The target was a transcriptional regulator with an XRE-family HTH domain, from Actinomycetes.

Target sequence: MPKLTLVPRTPRPPARPAPLLRDAVGAVLRAERSAQHRTLADVADAARVSLPHLSEVERGRKEPSSEVLAAICTALDLTLADLLRRTASHVAETTTAPAAPRTAPRVSLSLAA

Starting binder sequence: SSKKEEIMEEAFESMEEIMRLLMKRYAEMGFSEEELIEKRRELERQFPDTEFDALLSELDKLD

Computed backbone of the complex, before any changes:
Amino acid sequence: MPKLTLVPRTPRPPARPAPLLRDAVGAVLRAERSAQHRTLADVADAARVSLPHLSEVERGRKEPSSEVLAAICTALDLTLADLLRRTASHVAETTTAPAAPRTAPRVSLSLAA
Amino acid sequence: SSKKEEIMEEAFESMEEIMRLLMKRYAEMGFSEEELIEKRRELERQFPDTEFDALLSELDKLD
Repeated sequence: MPKLTLVPRTPRPPARPAPLLRDAVGAVLRAERSAQHRTLADVADAARVSLPHLSEVERGRKEPSSEVLAAICTALDLTLADLLRRTASHVAETTTAPAAPRTAPRVSLSLAA
Repeated sequence: SSKKEEIMEEAFESMEEIMRLLMKRYAEMGFSEEELIEKRRELERQFPDTEFDALLSELDKLD
């Protein structure tokens, strides 16, 4: 007897999360900081934002305000136009790769629909 | 100021390309027509409040 005592109430497997603008922006900012060999603490200090805030922005967990985004770009010597261009490239790269979706239905429930 | 105009045009083209790519991906993921409309509106709101306003402010500092 399989142990399915707590099957999620979703009738189909979880869909791959939709890509978000803040994920792409954060990834680009993190990539640039890493390319400059700088720490989160160094960049956060230069941008005058808290280290946890910068970390969440880089991870796409928070959408930065215009002021915060501009400050981070300035700290990285990155123009906002450059950020946007790199973000477009990042989105192009991550949306053209085939995802391996977890679409197999759960055995105990026929997940038609 | 011609340089500012070129920077603004490149930034606008990049924002439109981001919009196009994300919306294409959402359609490929099978979001409904209503969901796609809402996602597009969300993206349009984000660009002026996050990237576009910041870009304009940055360019105003170039003298």

All structures and binding outcomes here were computed, and none was measured.

The first mutant, I18E/R25V, was a far poorer predicted binder than the starting design, which remained the incumbent. On the binder's first helix, Ile18 had rested against target Leu84, Thr87 and Ala88, and Arg25 against target Pro19 and Thr95, near the like charge of Arg16. The mutant could not be placed reliably. Burying a carboxylate on a largely nonpolar surface was a plausible cost, although the two changes were not separated.

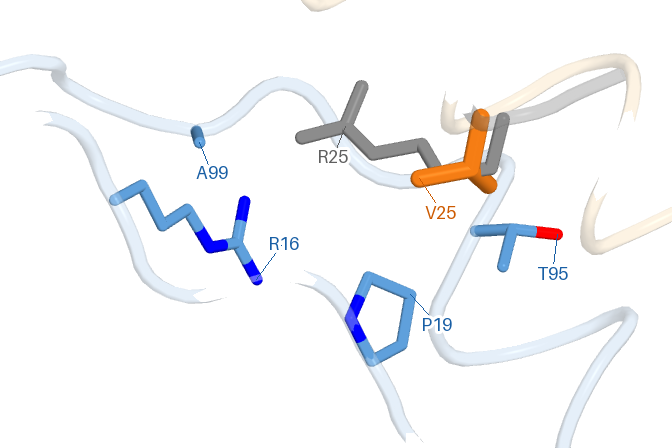
R25V laid onto the earlier pose, with the old side chain gray, the new one orange, and target Arg16, Pro19 and Thr95 blue. The close-ups each come from a single predicted structure, whose polar contacts are dashed; the description keeps to bonds found in a majority of the models.

E6K/Q46E/E51A gave a better predicted binder and became the incumbent. On the binder's second helix, Gln46 had leaned on target Leu21 and Glu63, whereas Glu46 formed a salt bridge with target Arg22 and a hydrogen bond to its backbone. Neighboring Phe47 gained contacts with target Val25, Glu63 and Leu69. Position 6 stayed clear of the interface, and Ala51, like Glu51, only grazed target Leu69, Leu80 and Leu84. Either the new ion pair or the removal of charge beside those leucines may have helped.

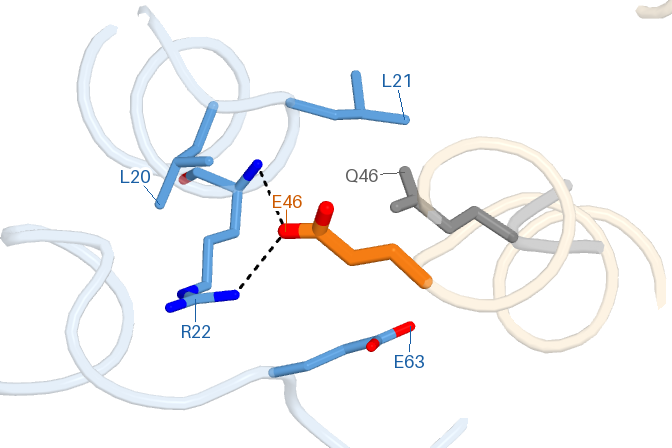
Q46E beside target Leu21, Arg22 and Glu63.

With F31W/L55N, the design became a far poorer predicted binder. The binder's loop residue Phe31 had touched target Ala18, and Leu55, on its second helix, had met target Leu80. No dependable pose emerged for the mutant, so crowding by the larger ring and a mismatch between an amide and a leucine were only conjectures.

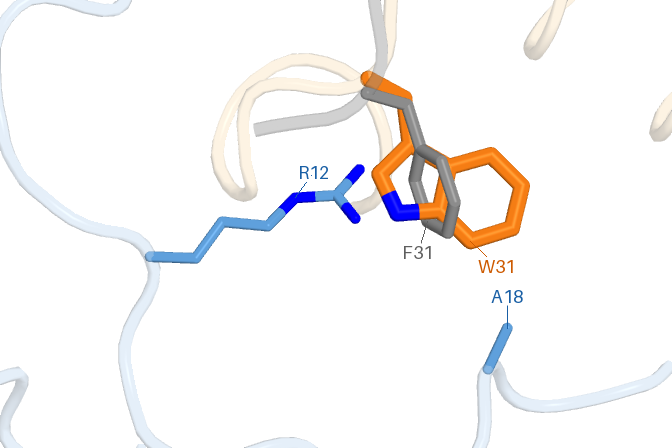
F31W laid onto the earlier pose, with target Arg12 and Ala18.

The mutant E46Q/A51Y was a better predicted binder and took over as incumbent. Where the binder's Ala51 had scarcely reached the target, Tyr51 settled among target Leu21, Val25, Leu69 and Leu84. The restored Gln46 traded the salt bridge with target Arg22 for its original contacts, and binder Phe47 lost its recent gains. Filling a hydrophobic patch with an aromatic ring probably outweighed these losses, though the tyrosine was not tested alone.

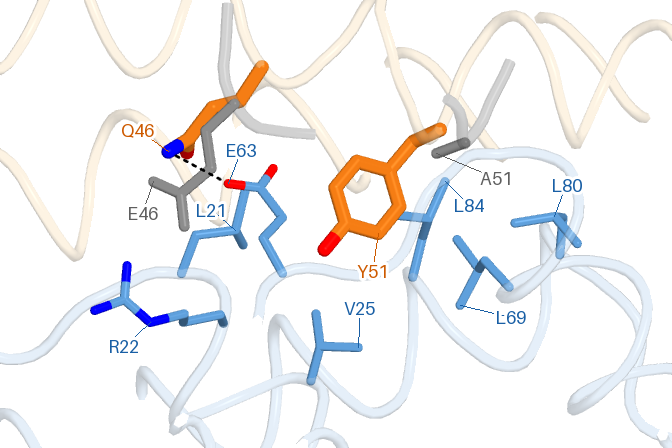
A51Y and E46Q with target Leu21, Arg22, Val25, Glu63, Leu69 and Leu84.

The single change M29Q produced a poorer predicted binder. Met29, near the end of the binder's first helix, had lain against target Ala18 and Pro19. Glutamine kept Ala18 and reached target Arg16, hydrogen bonding to its backbone, but let go of Pro19. An added polar bond, which must compete with water, apparently did not repay the lost nonpolar contact.

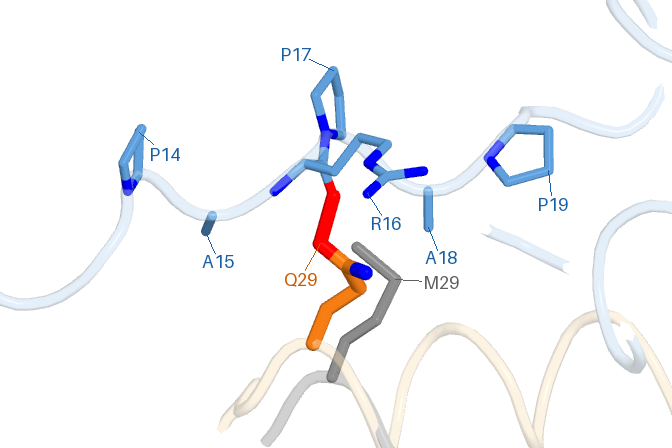
M29Q beside target Arg16, Ala18 and Pro19.

E10D/Y26F yielded a far poorer predicted binder. On the binder's first helix, Tyr26 had covered target Ala18 and Pro19 and hydrogen bonded to the Pro19 backbone. Phenylalanine, lacking the hydroxyl, touched target Leu20 instead. The binder's Leu22 and Arg25 also lost Pro19, and its Met29 lost Ala18. Since position 10 made no lasting contact in either form, the likelier explanation was that the hydroxyl had held the target loop in register.

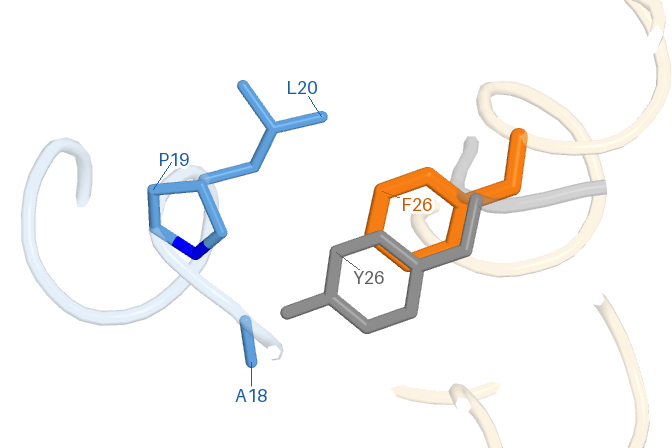
Y26F with target Ala18, Pro19 and Leu20.

Combining M15K/M29E/Y51I made a far poorer predicted binder. The binder's Met15 had touched target Leu84, and its Met29 target Ala18 and Pro19, but neither charged replacement kept a stable contact. Of the tyrosine's partners on the target, Ile51 retained only Leu84. Each change removed nonpolar packing, and any of them could have contributed.

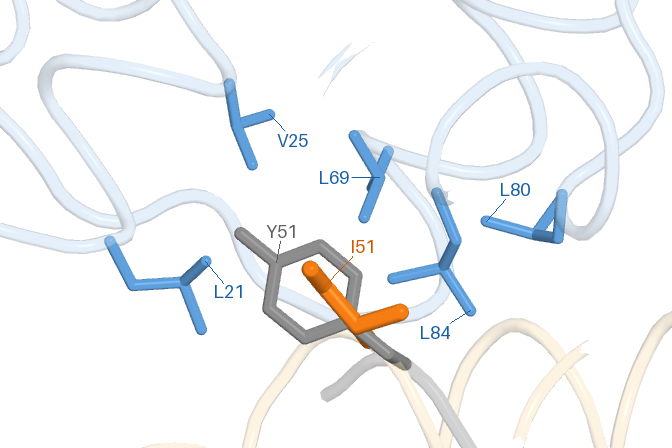
Y51I among target Leu21, Val25, Leu69 and Leu84.

The mutant L21Y/Y26V/E58F was a far poorer predicted binder. In the incumbent, binder Leu21 had met target Val91 and Ala92, while binder Tyr26 and Glu58 had hydrogen bonded to the target backbone at Pro19 and Leu80, respectively. Neither valine nor phenylalanine offered a side chain capable of such bonds, but without a trustworthy pose the cause remained uncertain.

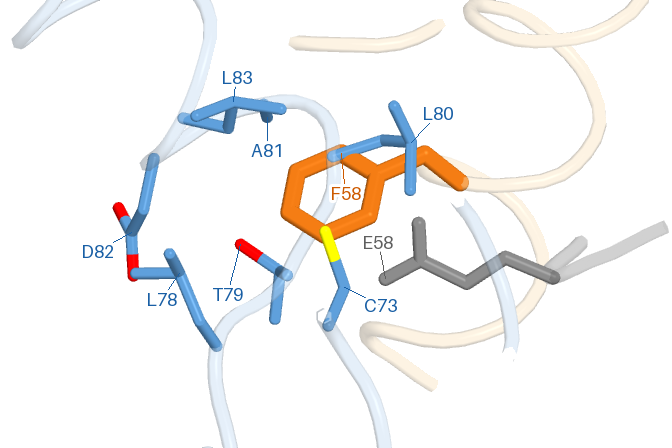
E58F laid onto the earlier pose, near target Thr79, Leu80 and Ala81.

From E10D/A11L came a poorer predicted binder. On the binder's first helix, Leu11 pressed against target Leu84, which alanine had only brushed, and Asp10 found no regular partner. Elsewhere, binder Lys61 gained a hydrogen bond to target Thr74, while binder Leu55 parted from target Leu80. The extra bulk may have displaced the second helix, although an effect of aspartate, a weak helix former, could not be excluded.

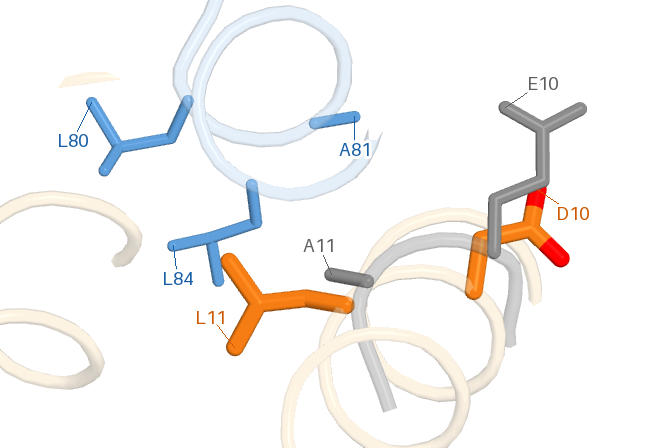
A11L and E10D with target Leu80, Ala81 and Leu84.

E17K left the design an equivalent predicted binder, and the incumbent stood. Glutamate and lysine at this first-helix position both touched target Ala88. The contact probably relied on the aliphatic stem common to both, leaving the sign of the charge unimportant.

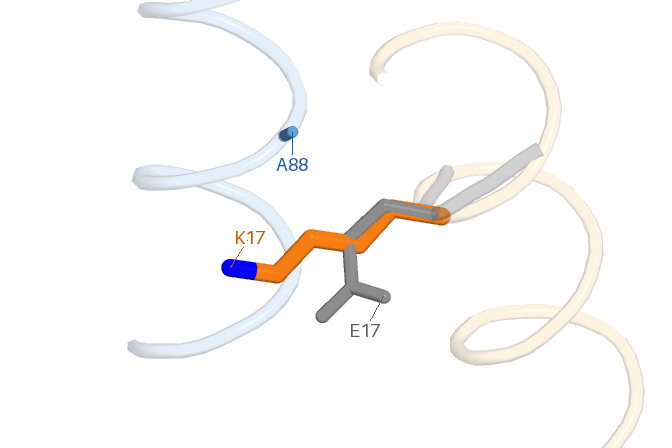
E17K beside target Ala88.

P48G made a better predicted binder, which became the incumbent. Neither proline nor glycine at this second-helix position held a contact with the target, and the only difference noted elsewhere was that binder Ile18 no longer lay against target Leu84. The contacts did not explain the gain. Removing proline's backbone constraint may have let the helix settle more favorably.

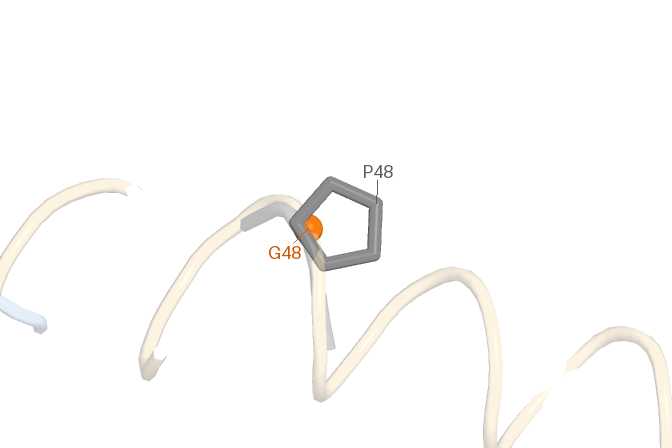
P48G, with no target residue near enough to be drawn.

The mutant S32V/Q46K/D53K was a comparable predicted binder and was not retained. Binder Lys46 kept the contacts with target Leu21 and Glu63 and added a salt bridge to the latter, but also sat near the positive charge of target Arg22. Binder Lys53 leaned on target Ser66, and loop position 32 remained unengaged. Target Glu63 lost both a hydrogen bond from binder Thr50 and an unfavorable approach by binder Glu42. Gains and losses may have canceled.

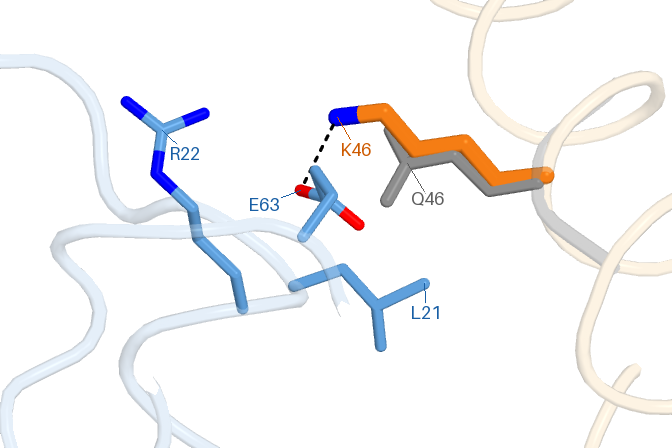
Q46K with target Leu21, Arg22 and Glu63.

I18M/E34W/Y51V resulted in a poorer predicted binder. The binder's Val51 reached only target Leu84, giving up Leu21, Val25 and Leu69, as isoleucine had done. Binder Met18 added target Val91 to Thr87 and Ala88, yet the binder's Glu17, Leu22 and Met29 all lost packing. Position 34 stayed out of the interface. The underfilled patch at position 51 was a likely cause, perhaps compounded by a disturbed first helix.

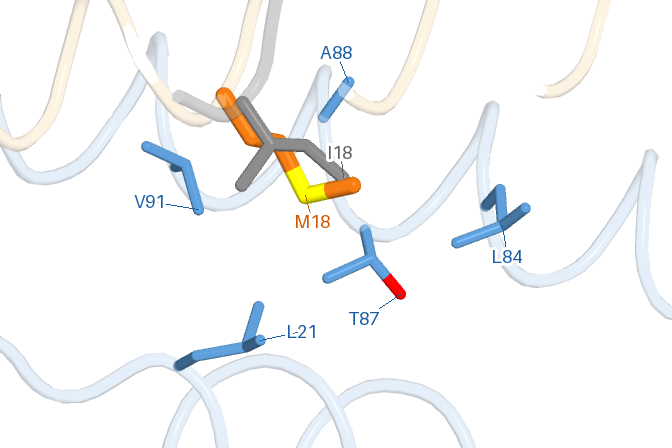
I18M near target Thr87, Ala88 and Val91.

With E17K/T50G/Y51F, the design was neither a better nor a poorer predicted binder, so the incumbent was kept. Binder Phe51 still met target Val25, Leu69 and Leu84, exchanging Leu21 for Leu83. Binder Gly50 lacked threonine's hydrogen bond to target Glu63, and binder Leu55 lost target Leu80, while position 17 kept its contact. Set beside the isoleucine and valine mutants, this suggested that position 51 depended more on its ring than on its hydroxyl.

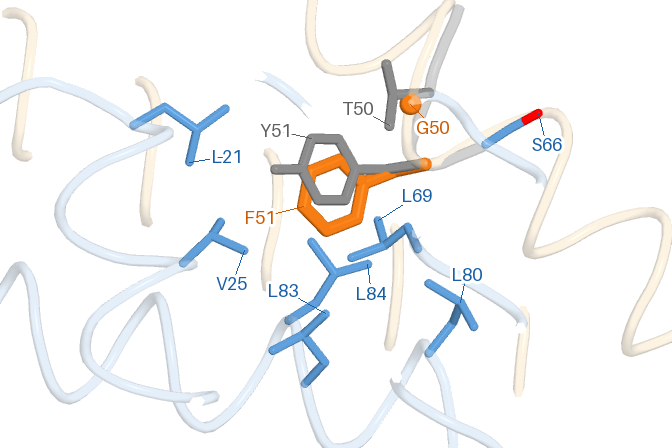
Y51F and T50G with target Val25, Ser66, Leu69, Leu83 and Leu84.

E17K/R41E/Q46E gave a similar predicted binder and was not carried forward. This time binder Glu46 stayed against target Leu21 and the like-charged Glu63, without the earlier salt bridge to Arg22. Binder Lys17 again touched target Ala88, position 41 had no persistent partner, and binder Met29 slipped off target Pro19. The partner chosen by glutamate at position 46 thus seemed to depend on the surrounding sequence.

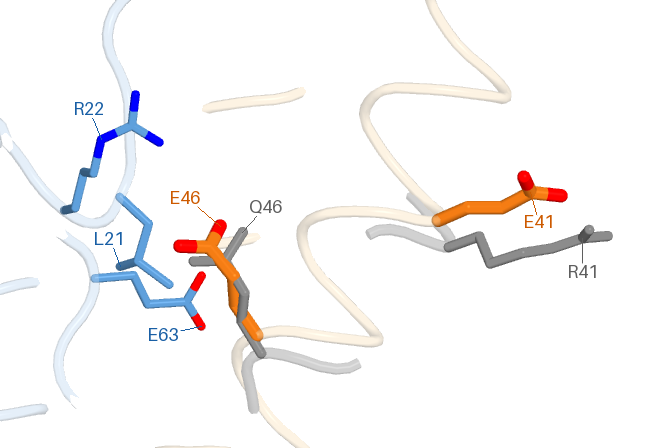
Q46E and R41E with target Leu21, Arg22 and Glu63.

The change D53L produced about as good a predicted binder as the incumbent, which stayed in place. Aspartate and leucine on the binder's second helix both merely skimmed target Ser66. At this polar edge, a hydrophobic side chain presumably found little to bury.

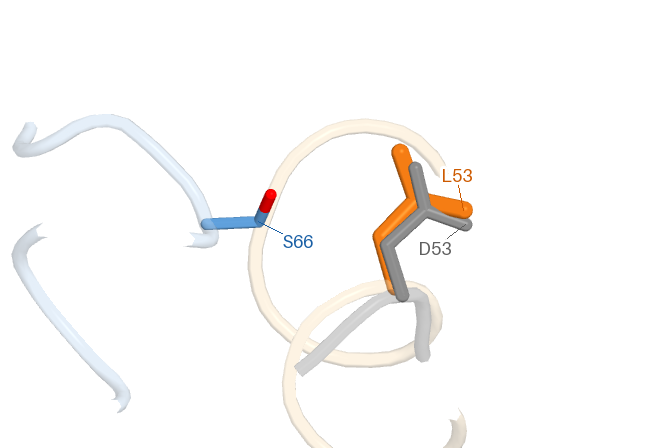
D53L beside target Ser66.

The mutant I18F/F31W was a far poorer predicted binder. Binder Phe18 added target Leu21 and Val91 to its contacts, and the second helix gained contacts with target Leu84 and Ser66. However, the binder's Met15, Glu17 and Leu22 lost target Leu84, Ala88 and Leu21, respectively, and its Trp31 hardly reached target Ala18. The ring at position 18 may have propped its neighbors away from the target, but the tryptophan could equally have shared the blame.

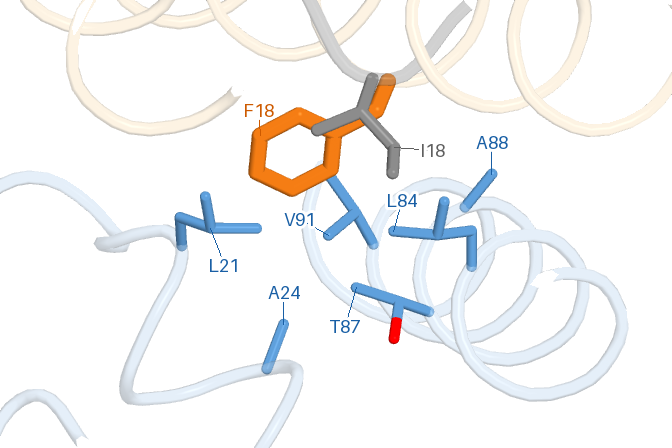
I18F among target Leu21, Leu84, Thr87, Ala88 and Val91.

I7S/R25N/Q46H led to a poorer predicted binder. The binder's Ser7, like isoleucine, only brushed target Ala81, and its Asn25 kept target Pro19 and Thr95. Binder His46 held target Glu63 but lost target Leu21, and binder Thr50 no longer hydrogen bonded to Glu63, although binder Ile18 regained target Leu84. Every other residue at position 46 had packed against target Leu21 or Arg22, so reduced packing there was one possible cause, and weaker helix formers at positions 7 and 25 were another.

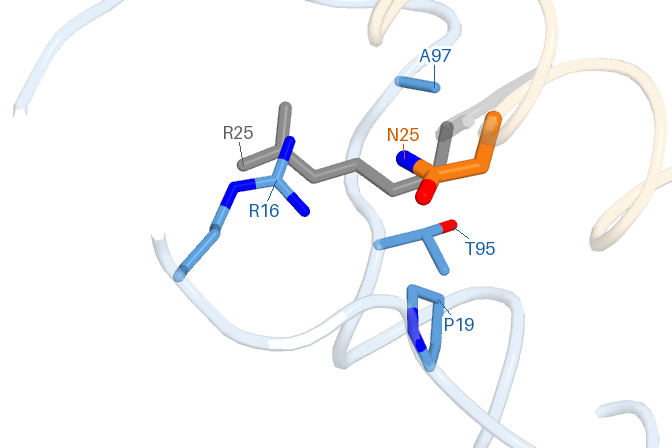
R25N with target Arg16, Pro19 and Thr95.

The best design overall was the incumbent established by P48G. It differed from the start by E6K/P48G/E51Y and was a far better predicted binder, with a confidently modelled interface.

Final binder sequence: SSKKEKIMEEAFESMEEIMRLLMKRYAEMGFSEEELIEKRRELERQFGDTYFDALLSELDKLD

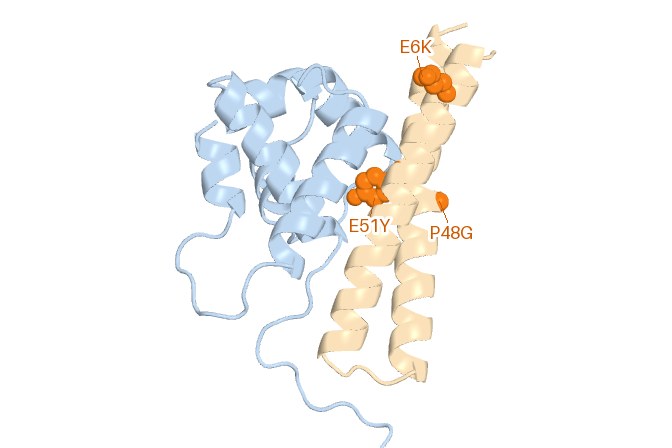
The final complex, with the target pale blue, the binder pale orange, and side chains that differ from the start as orange spheres.

The predictions favored a largely nonpolar face spread over two helices and secured by hydrogen bonds to the target backbone. On the binder's first helix, Met15, Ile18, Leu21 and Leu22 followed the target helix from Leu84 to Ala92. The target loop at Ala18 and Pro19 was best served by binder Tyr26, apparently for its hydroxyl, supported by the nonpolar Met29 and Phe31. On the second helix, the predictions favored an aromatic ring at position 51, tyrosine or probably phenylalanine, to reach target Val25, Leu69 and Leu84, and glycine over proline at position 48. Binder Leu55 and Glu58 held target Leu80, the latter through a backbone hydrogen bond.

Binder positions 17, 46 and 53 tolerated either charge in the combinations tried. The predictions disfavored glutamine at position 29 and, with less certainty because the changes came in groups, charge at positions 15, 18 or 29, extra bulk at 11, 18 or 31, short branched side chains at 51, and replacement of Tyr26. New contacts generally brought no predicted benefit when they came at the expense of the established nonpolar packing along the first helix.